# Substitutions in a minibinder against a bacterial four-helix bundle

The target was a bacterial four-helix bundle protein, possibly one domain of a longer chain.

Target sequence: MRILNDTITTKERWAKMPLVEQMANIGSEISRASHWRIKNNVEYSNNAVNRALELITFTIDSISVKLHLKKLTRVREAINDYFYGSNKFSSSDVLWQKYFDHFNYAARLMQTKI

Starting binder, 69 residues: MTIEEFLEYLKREIKEGKKYAKKTYKKLKKRVKESGSKEDEEYFIVKMTLLNFNIFLAKKAYEFLKDLA

Predicted starting complex, target first:
């Protein structure tokens, strides 16, 4: 069941998930944030953004390859810029959905193989 | 579709994005030069920032997924 029982998502459980699935789940929170923002529900949108930022922080903390660390830190910065900053990167809902959909699709391909 | 085929699709997406950005750069730079307007200049900067960031993110997704595949 995919019901979000992740009010108790710990760093350790998160880190055991394949990295592609971690990225896909972060993307689900960003999609939810965009959905609530479009519906003018600032509270629900901010909750989803804060969850996404928490999850990507867990990923950053657990990652051992320094090259990926730099990439993820930049992504986190750009997410924060879009939802809470001046949007200096000129990102958009469409851009973020497109970015995370790559991981969604890849995660499904890797699960189906197993 | 295999993960390998998906990675090739991503490479193609990045290549097409770069081509579009290059074409858009030339078109908008010419427009700015011909009009001299501040509006065209601002649009040029914002549009190119958006396109370049989109290419950046696509490249990072590809590199990230390639390392995992």
């Amino acid at each position: 069941m995919r019901i979000l029982n992740d009010t108790i998502t710990t760093k350790e459980r998160w880190a055991k998930m394949p990295l592609v699935e971690q990225m896909a789940n972060i993307g689900s929170e960003i999609s939810r944030a965009s959905h609530w923002r479009i519906k003018n529900n600032v509270e629900y949108s901010n909750n989803a953004v804060n969850r996404a930022l928490e999850l990507i922080t867990f990923t950053i903390d657990s990652i051992s390859v320094k090259l990926h660390l730099k990439k993820l830190t930049r992504v986190r910065e750009a997410i924060n810029d879009y939802f809470y900053g001046s949007n200096k990167f000129s990102s958009s809902d469409v851009l973020w959905q497109k970015y995370f959909d790559h991981f969604n699709y890849a995660a499904r391909l890797m699960q189906t193989k197993i | 579709m295999t993960i390998e085929e998906f990675l090739e699709y991503l490479k193609r997406e990045i290549k097409e994005g770069k081509k579009y950005a290059k074409k858009t750069y030339k078109k908008l730079k010419k427009r700015v030069k011909e009009s001299g307007s501040k509006e065209d200049e601002e649009y040029f900067i914002v549009k190119m920032t958006l396109l370049n960031f989109n290419i950046f993110l696509a490249k990072k997704a590809y590199e990230f997924l390639k390392d995992l595949a």

The site on the target was mostly helical. It ran from a loop bearing Phe89 and Ser90, across Leu95, Trp96, Tyr99, His102 and Phe103, to Tyr105, Ala106 and Met110, with Val20, Lys71, Arg74 and Lys98 alongside. The binder lay against it with two helices, of which helix 2 supplied most of the interface.

Nothing was measured in an assay: all structures and effects on binding were computed. Each mutant was made from, and compared with, the best design up to that point, called the parent.

## 1. K60V

Predicted binding was much stronger with K60V, and this mutant became the parent. Lys60, on binder helix 2, had rested against target Lys71; valine kept that contact and also reached target Tyr99. Nearby contacts rearranged, with binder Asp67 losing its hydrogen bond to target His68. The gain probably came from removing a positive charge beside another lysine and offering the tyrosine a compact nonpolar surface.

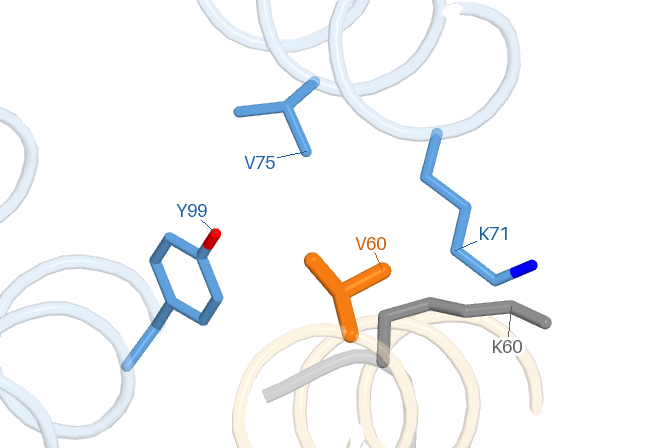
K60V beside target Lys71, Val75 and Tyr99, with the old side chain in gray, the new in orange and target residues in blue. Each close-up shows one of several predicted models, with close polar atoms joined by dashes; the text counts only contacts that most of the models share.

## 2. F6W

F6W was predicted to be strongly deleterious. Phe6, on binder helix 1, had nestled among target His102, Tyr105, Ala106 and Leu109. Tryptophan added a hydrogen bond to His102 but lost Ala106 and Leu109, and binder Glu13 gave up its own bond to that histidine. The larger ring apparently could not settle into the same space.

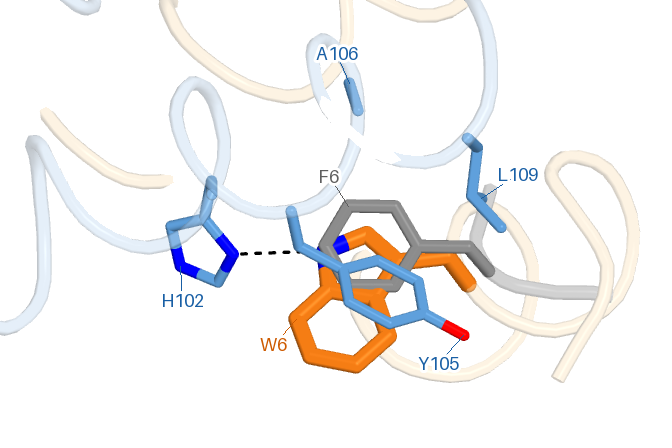
F6W with target His102, Tyr105, Ala106 and Leu109.

## 3. V60W

The V60W mutant was far inferior by the score. Tryptophan retained the valine's contacts with target Lys71 and Tyr99 and extended to Met23, Leu72 and Val75, while binder Leu65 lost touch with target Val20. Touching more of the target did not help, perhaps because the bulky indole crowded a space better suited to a small side chain.

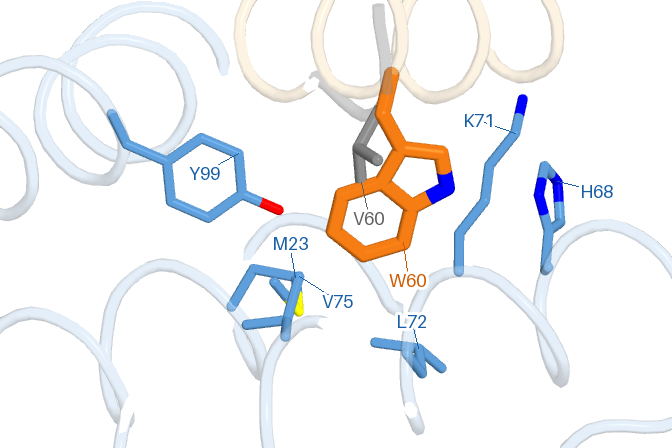
V60W among target Met23, His68, Lys71, Leu72, Val75 and Tyr99.

## 4. F56Q

With F56Q, predicted binding was weaker. Phe56, on binder helix 2, had lain against target Lys71 and Arg74, whereas glutamine only grazed the arginine. Lysine and arginine have long aliphatic stems beneath their charges, and an aromatic ring probably covered these better than a polar amide could.

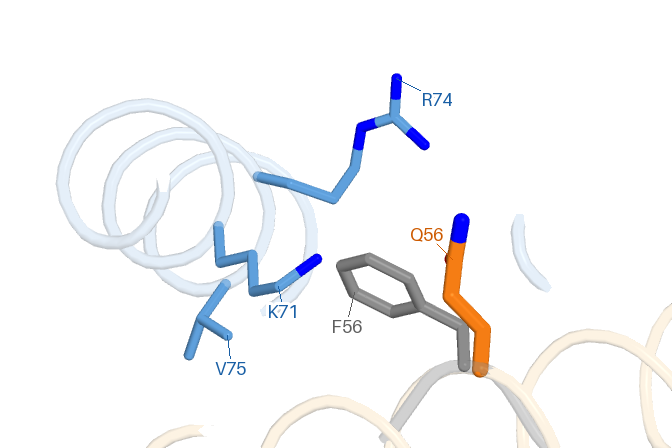
F56Q next to target Lys71, Arg74 and Val75.

## 5. E63D

E63D was predicted to be neutral and was not carried forward. Glu63, on binder helix 2, had only brushed target Leu67, His68 and Lys71. The shorter aspartate met Lys71 and formed a salt bridge with it. Exposed ion pairs compete with water, which may explain why this one brought no clear gain.

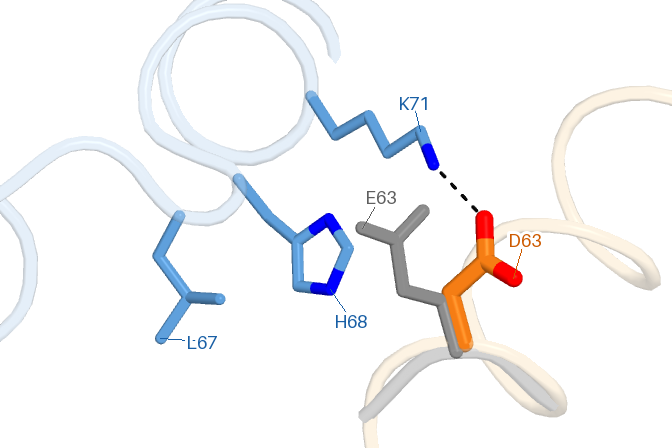
E63D with target Leu67, His68 and Lys71.

## 6. F53V

The predicted effect of F53V was strongly negative. Phe53, on binder helix 2, had been surrounded by target Ala78, Phe89, Ser91, Leu95 and Trp96. The mutant could not be placed reliably on the target, so its contacts were unknown. Valine was presumably too short to fill this largely hydrophobic pocket.

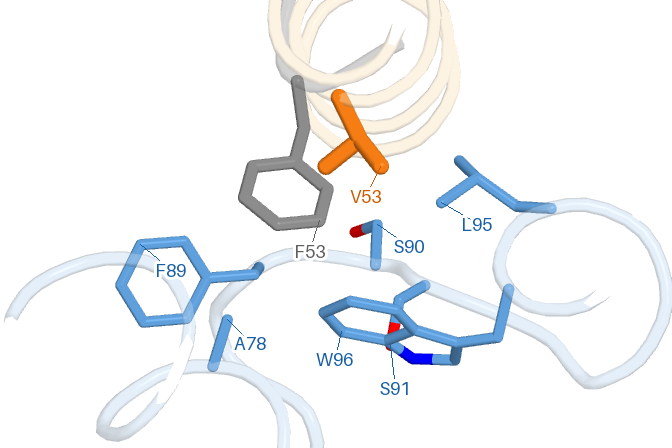
F53V laid onto the parent's pose, with target Ala78, Phe89, Ser91, Leu95 and Trp96.

## 7. L57K

The L57K mutant was predicted to bind much worse. Leu57, on binder helix 2, had sat against target Leu95, Trp96 and Tyr99. In the mutant the binder shifted, and lysine instead met target Tyr99, His102 and Phe103 and hydrogen-bonded to the Lys98 backbone. Binder Glu13 lost its salt bridge to Lys98. The leucine's hydrophobic seat probably could not accommodate a charge.

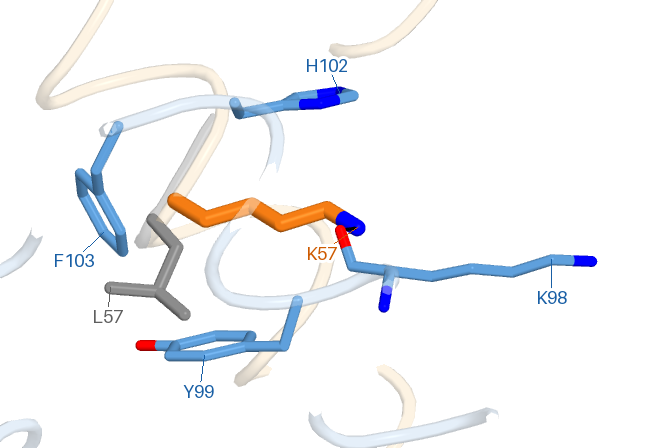
L57K with the old binder laid onto the new pose, beside target Lys98, Tyr99, His102 and Phe103.

## 8. E63R

Reversing a charge with E63R made predicted binding much weaker. Binder Glu63 had made only glancing contact, while arginine lay directly against target Lys71, and binder Leu65 parted from target His102. Since glutamate and aspartate had fared alike here, repulsion between positive charges was the likely cause.

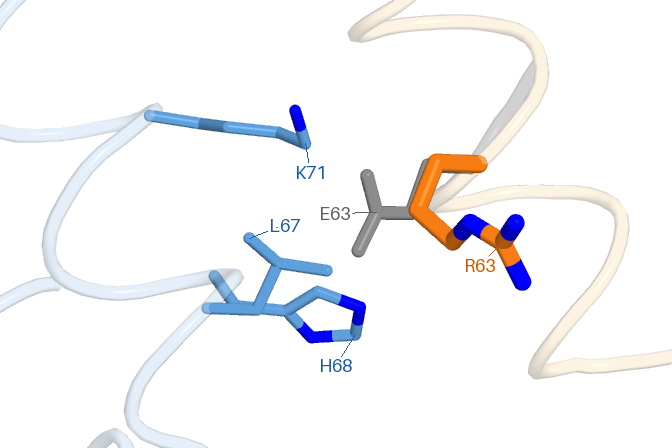
E63R beside target Leu67, His68 and Lys71.

## 9. F6N

F6N was inferior by the score. Asparagine hydrogen-bonded to both the backbone and the side chain of target His102, but the phenyl ring's packing against His102, Tyr105, Ala106 and Leu109 was gone. Binder Glu13 again lost its bond to the histidine. The new polar contacts seemed a poor exchange for a well-fitted nonpolar ring.

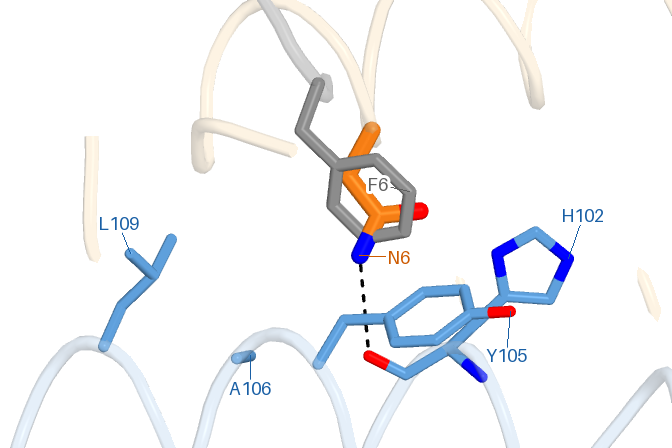
F6N with target His102, Tyr105, Ala106 and Leu109.

## 10. E13H

E13H had a large negative predicted effect. Glu13, on binder helix 1, had formed a salt bridge with target Lys98 and a hydrogen bond with target His102. Histidine held no consistent contact with the target. Lacking the negative charge, it was probably unable to stand in for a carboxylate that served both partners.

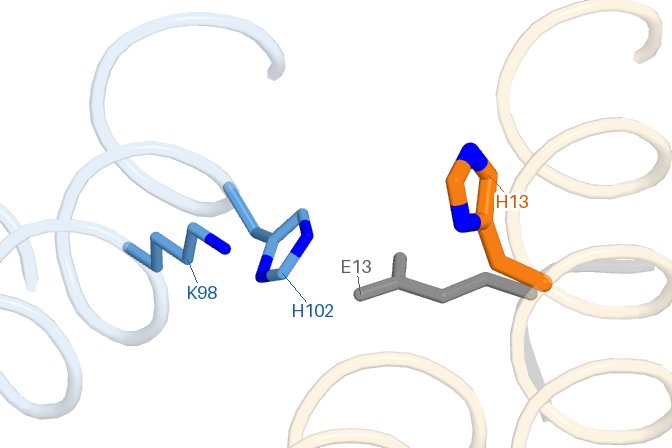
E13H near target Lys98 and His102.

## 11. L65F

Predicted binding was far weaker for L65F. Leu65, late in binder helix 2, had fitted among target Val20, His102, Phe103 and Ala106. No dependable binding arrangement emerged with phenylalanine. Both side chains are hydrophobic, so the size and rigidity of the ring were the more plausible problem.

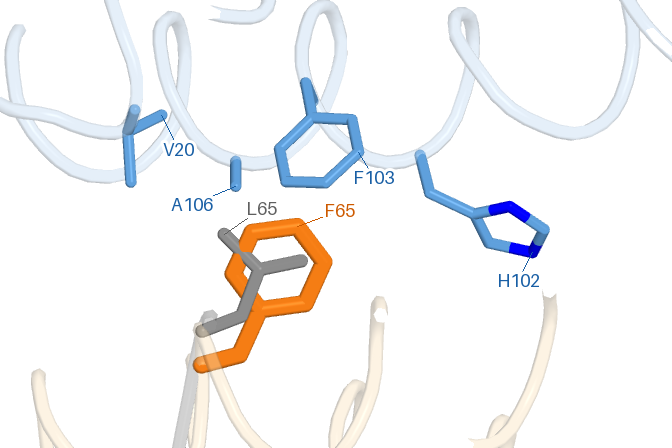
L65F among target Val20, His102, Phe103 and Ala106.

## 12. L50G

L50G was predicted to be beneficial, making K60V+L50G the parent. Leu50, on binder helix 2, had only skimmed target Phe89, Ser90 and Leu95, and glycine did the same. The contacts did not explain the gain, and neither did helix propensity, since glycine usually destabilizes helices.

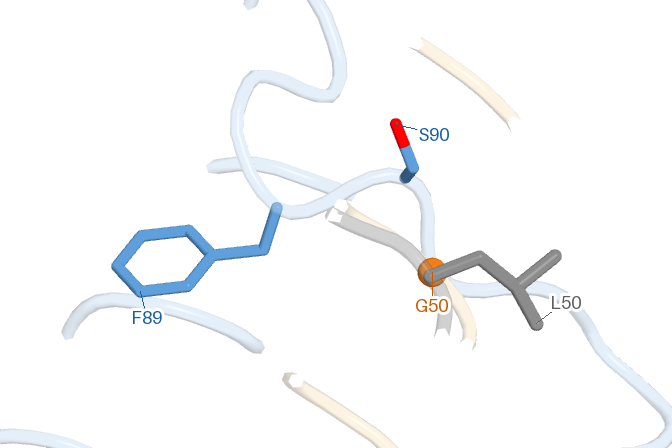
L50G next to target Phe89 and Ser90.

## 13. L57F

Against the new parent, L57F was far inferior by the score. Phenylalanine kept the leucine's contacts with target Trp96 and Tyr99 but exchanged Leu95 for Val75. Binder Phe53 also lost target Leu95, and binder Ala61 lost target Tyr99. Although hydrophobic, the ring appeared to disturb the fit of its neighbors along the helix.

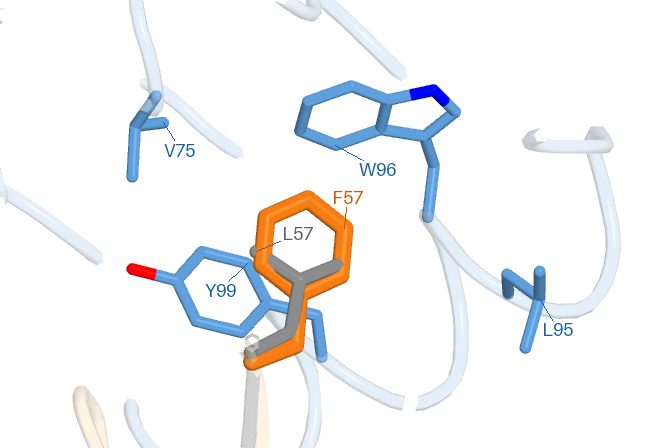
L57F with target Val75, Leu95, Trp96 and Tyr99.

## 14. M1L

M1L left predicted binding essentially unchanged, and the parent was retained. Met1, in the binder's N-terminal loop, had leaned on target Tyr105, and leucine did likewise. Either nonpolar side chain seemed adequate for this contact at the edge of the site.

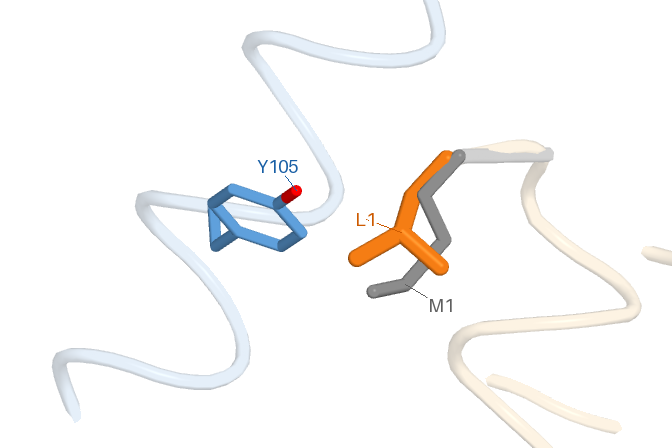
M1L beside target Tyr105.

## 15. L57E

The substitution L57E was predicted to be highly deleterious. Where binder Leu57 had covered target Leu95, Trp96 and Tyr99, glutamate left the binder without a trustworthy placement. Charges of both signs had now fared badly here, consistent with the cost of stripping water from a charged group against a nonpolar surface.

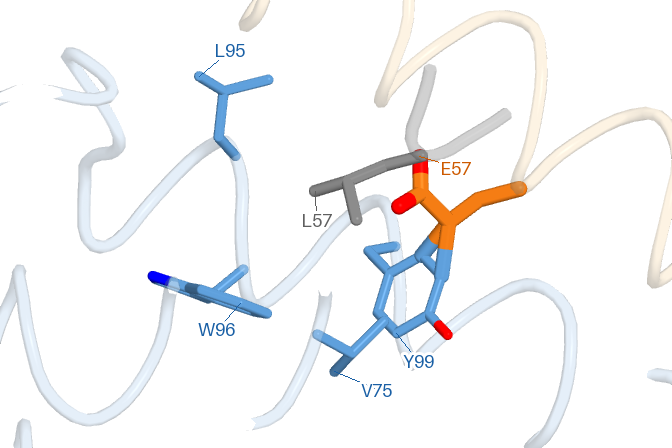
L57E among target Val75, Leu95, Trp96 and Tyr99.

## 16. L68S

The predicted effect of L68S was neutral, so it was not kept. Leu68, at the end of binder helix 2, had contacted target Val20 and Met110, which serine touched only lightly. Meanwhile binder Ile3 picked up target Ala106 and Met110. That may have compensated, or the leucine may have contributed little to begin with.

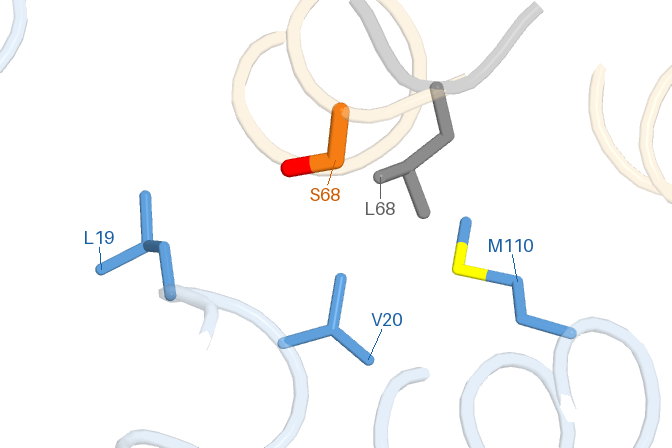
L68S with target Leu19, Val20 and Met110.

## 17. V46K

V46K was about level with the parent by the score and was not adopted. Val46, on binder helix 2, had scarcely reached target Ser90, whereas Lys46 hydrogen-bonded to it through the binder backbone. That bond did not involve the new charge, which probably remained in solvent at the rim of the interface.

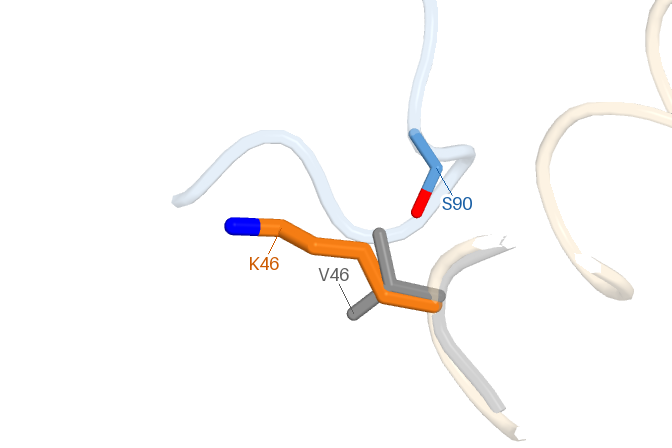
V46K near target Ser90.

## 18. L57Y

With L57Y, the design was predicted to bind far worse. Binder Leu57 had fitted against target Leu95, Trp96 and Tyr99, but the mutant's position was too uncertain to assign contacts. Tyrosine likely shared the shape problem of phenylalanine while also bringing a hydroxyl into a hydrophobic patch.

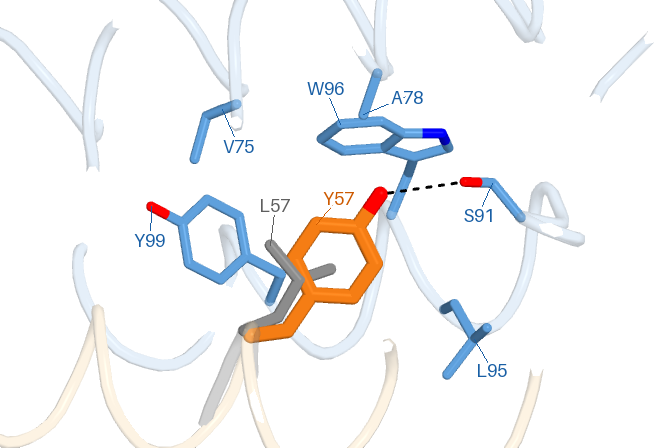
L57Y with target Val75, Ala78, Ser91, Leu95, Trp96 and Tyr99.

## 19. L65M

L65M had a negative predicted effect. Methionine preserved the leucine's contacts with target Val20, Phe103 and Ala106 but not His102. Binder Ala61 lost target Tyr99 and binder Phe64 lost target Lys71, although binder Asp67 regained its hydrogen bond to target His68. The flexible, unbranched chain seemed to fit more easily than phenylalanine, yet less snugly than leucine.

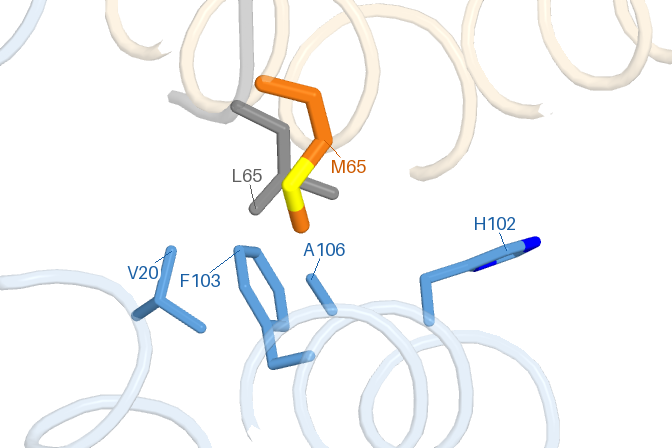
L65M beside target Val20, His102, Phe103 and Ala106.

## Final design

The best design overall was K60V+L50G. It was far superior to the starting binder by the score, and its interface was predicted with confidence.

Final sequence: MTIEEFLEYLKREIKEGKKYAKKTYKKLKKRVKESGSKEDEEYFIVKMTGLNFNIFLAKVAYEFLKDLA

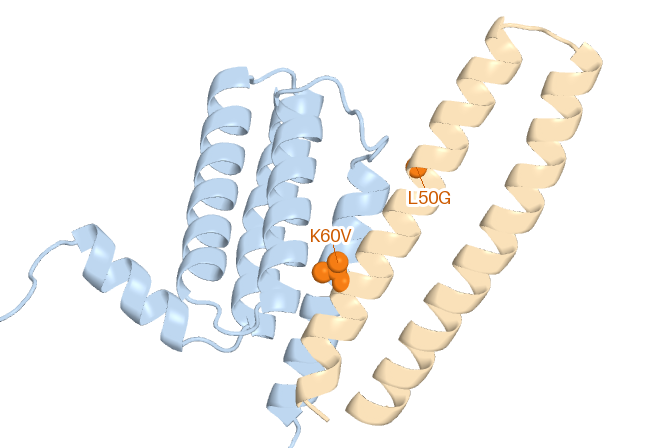
The whole final complex, with the target in pale blue, the binder in pale orange and the K60V and L50G substitutions as orange spheres.

## What this target wants from a binder

The predictions favored a closely fitted hydrophobic face on binder helix 2. Phe53 filled the pocket by target Phe89 and Trp96, Leu57 covered target Leu95, Trp96 and Tyr99, and Leu65 sat by target Phe103. Position 60, between target Lys71 and Tyr99, did best with compact, uncharged valine. Binder Ala61 and Phe64 also belonged to this face but were not varied. On binder helix 1, the preferred residues were Phe6 against target His102 and Tyr105, and Glu13 paired with target Lys98 and His102.

At the periphery, binder position 63 accepted either acidic residue, positions 1, 46 and 68 each tolerated the one substitution tried, and position 50 favored glycine over leucine for reasons that remained unclear.

The predictions disfavored a charge at binder position 57, positive side chains facing target Lys71, and aromatic rings at binder positions 57, 60 and 65. They also argued against enlarging binder Phe6, shrinking Phe53, replacing Phe6 or Phe56 with a polar amide, or removing the Glu13 carboxylate. Matching shape and charge mattered more to predicted binding than adding contacts.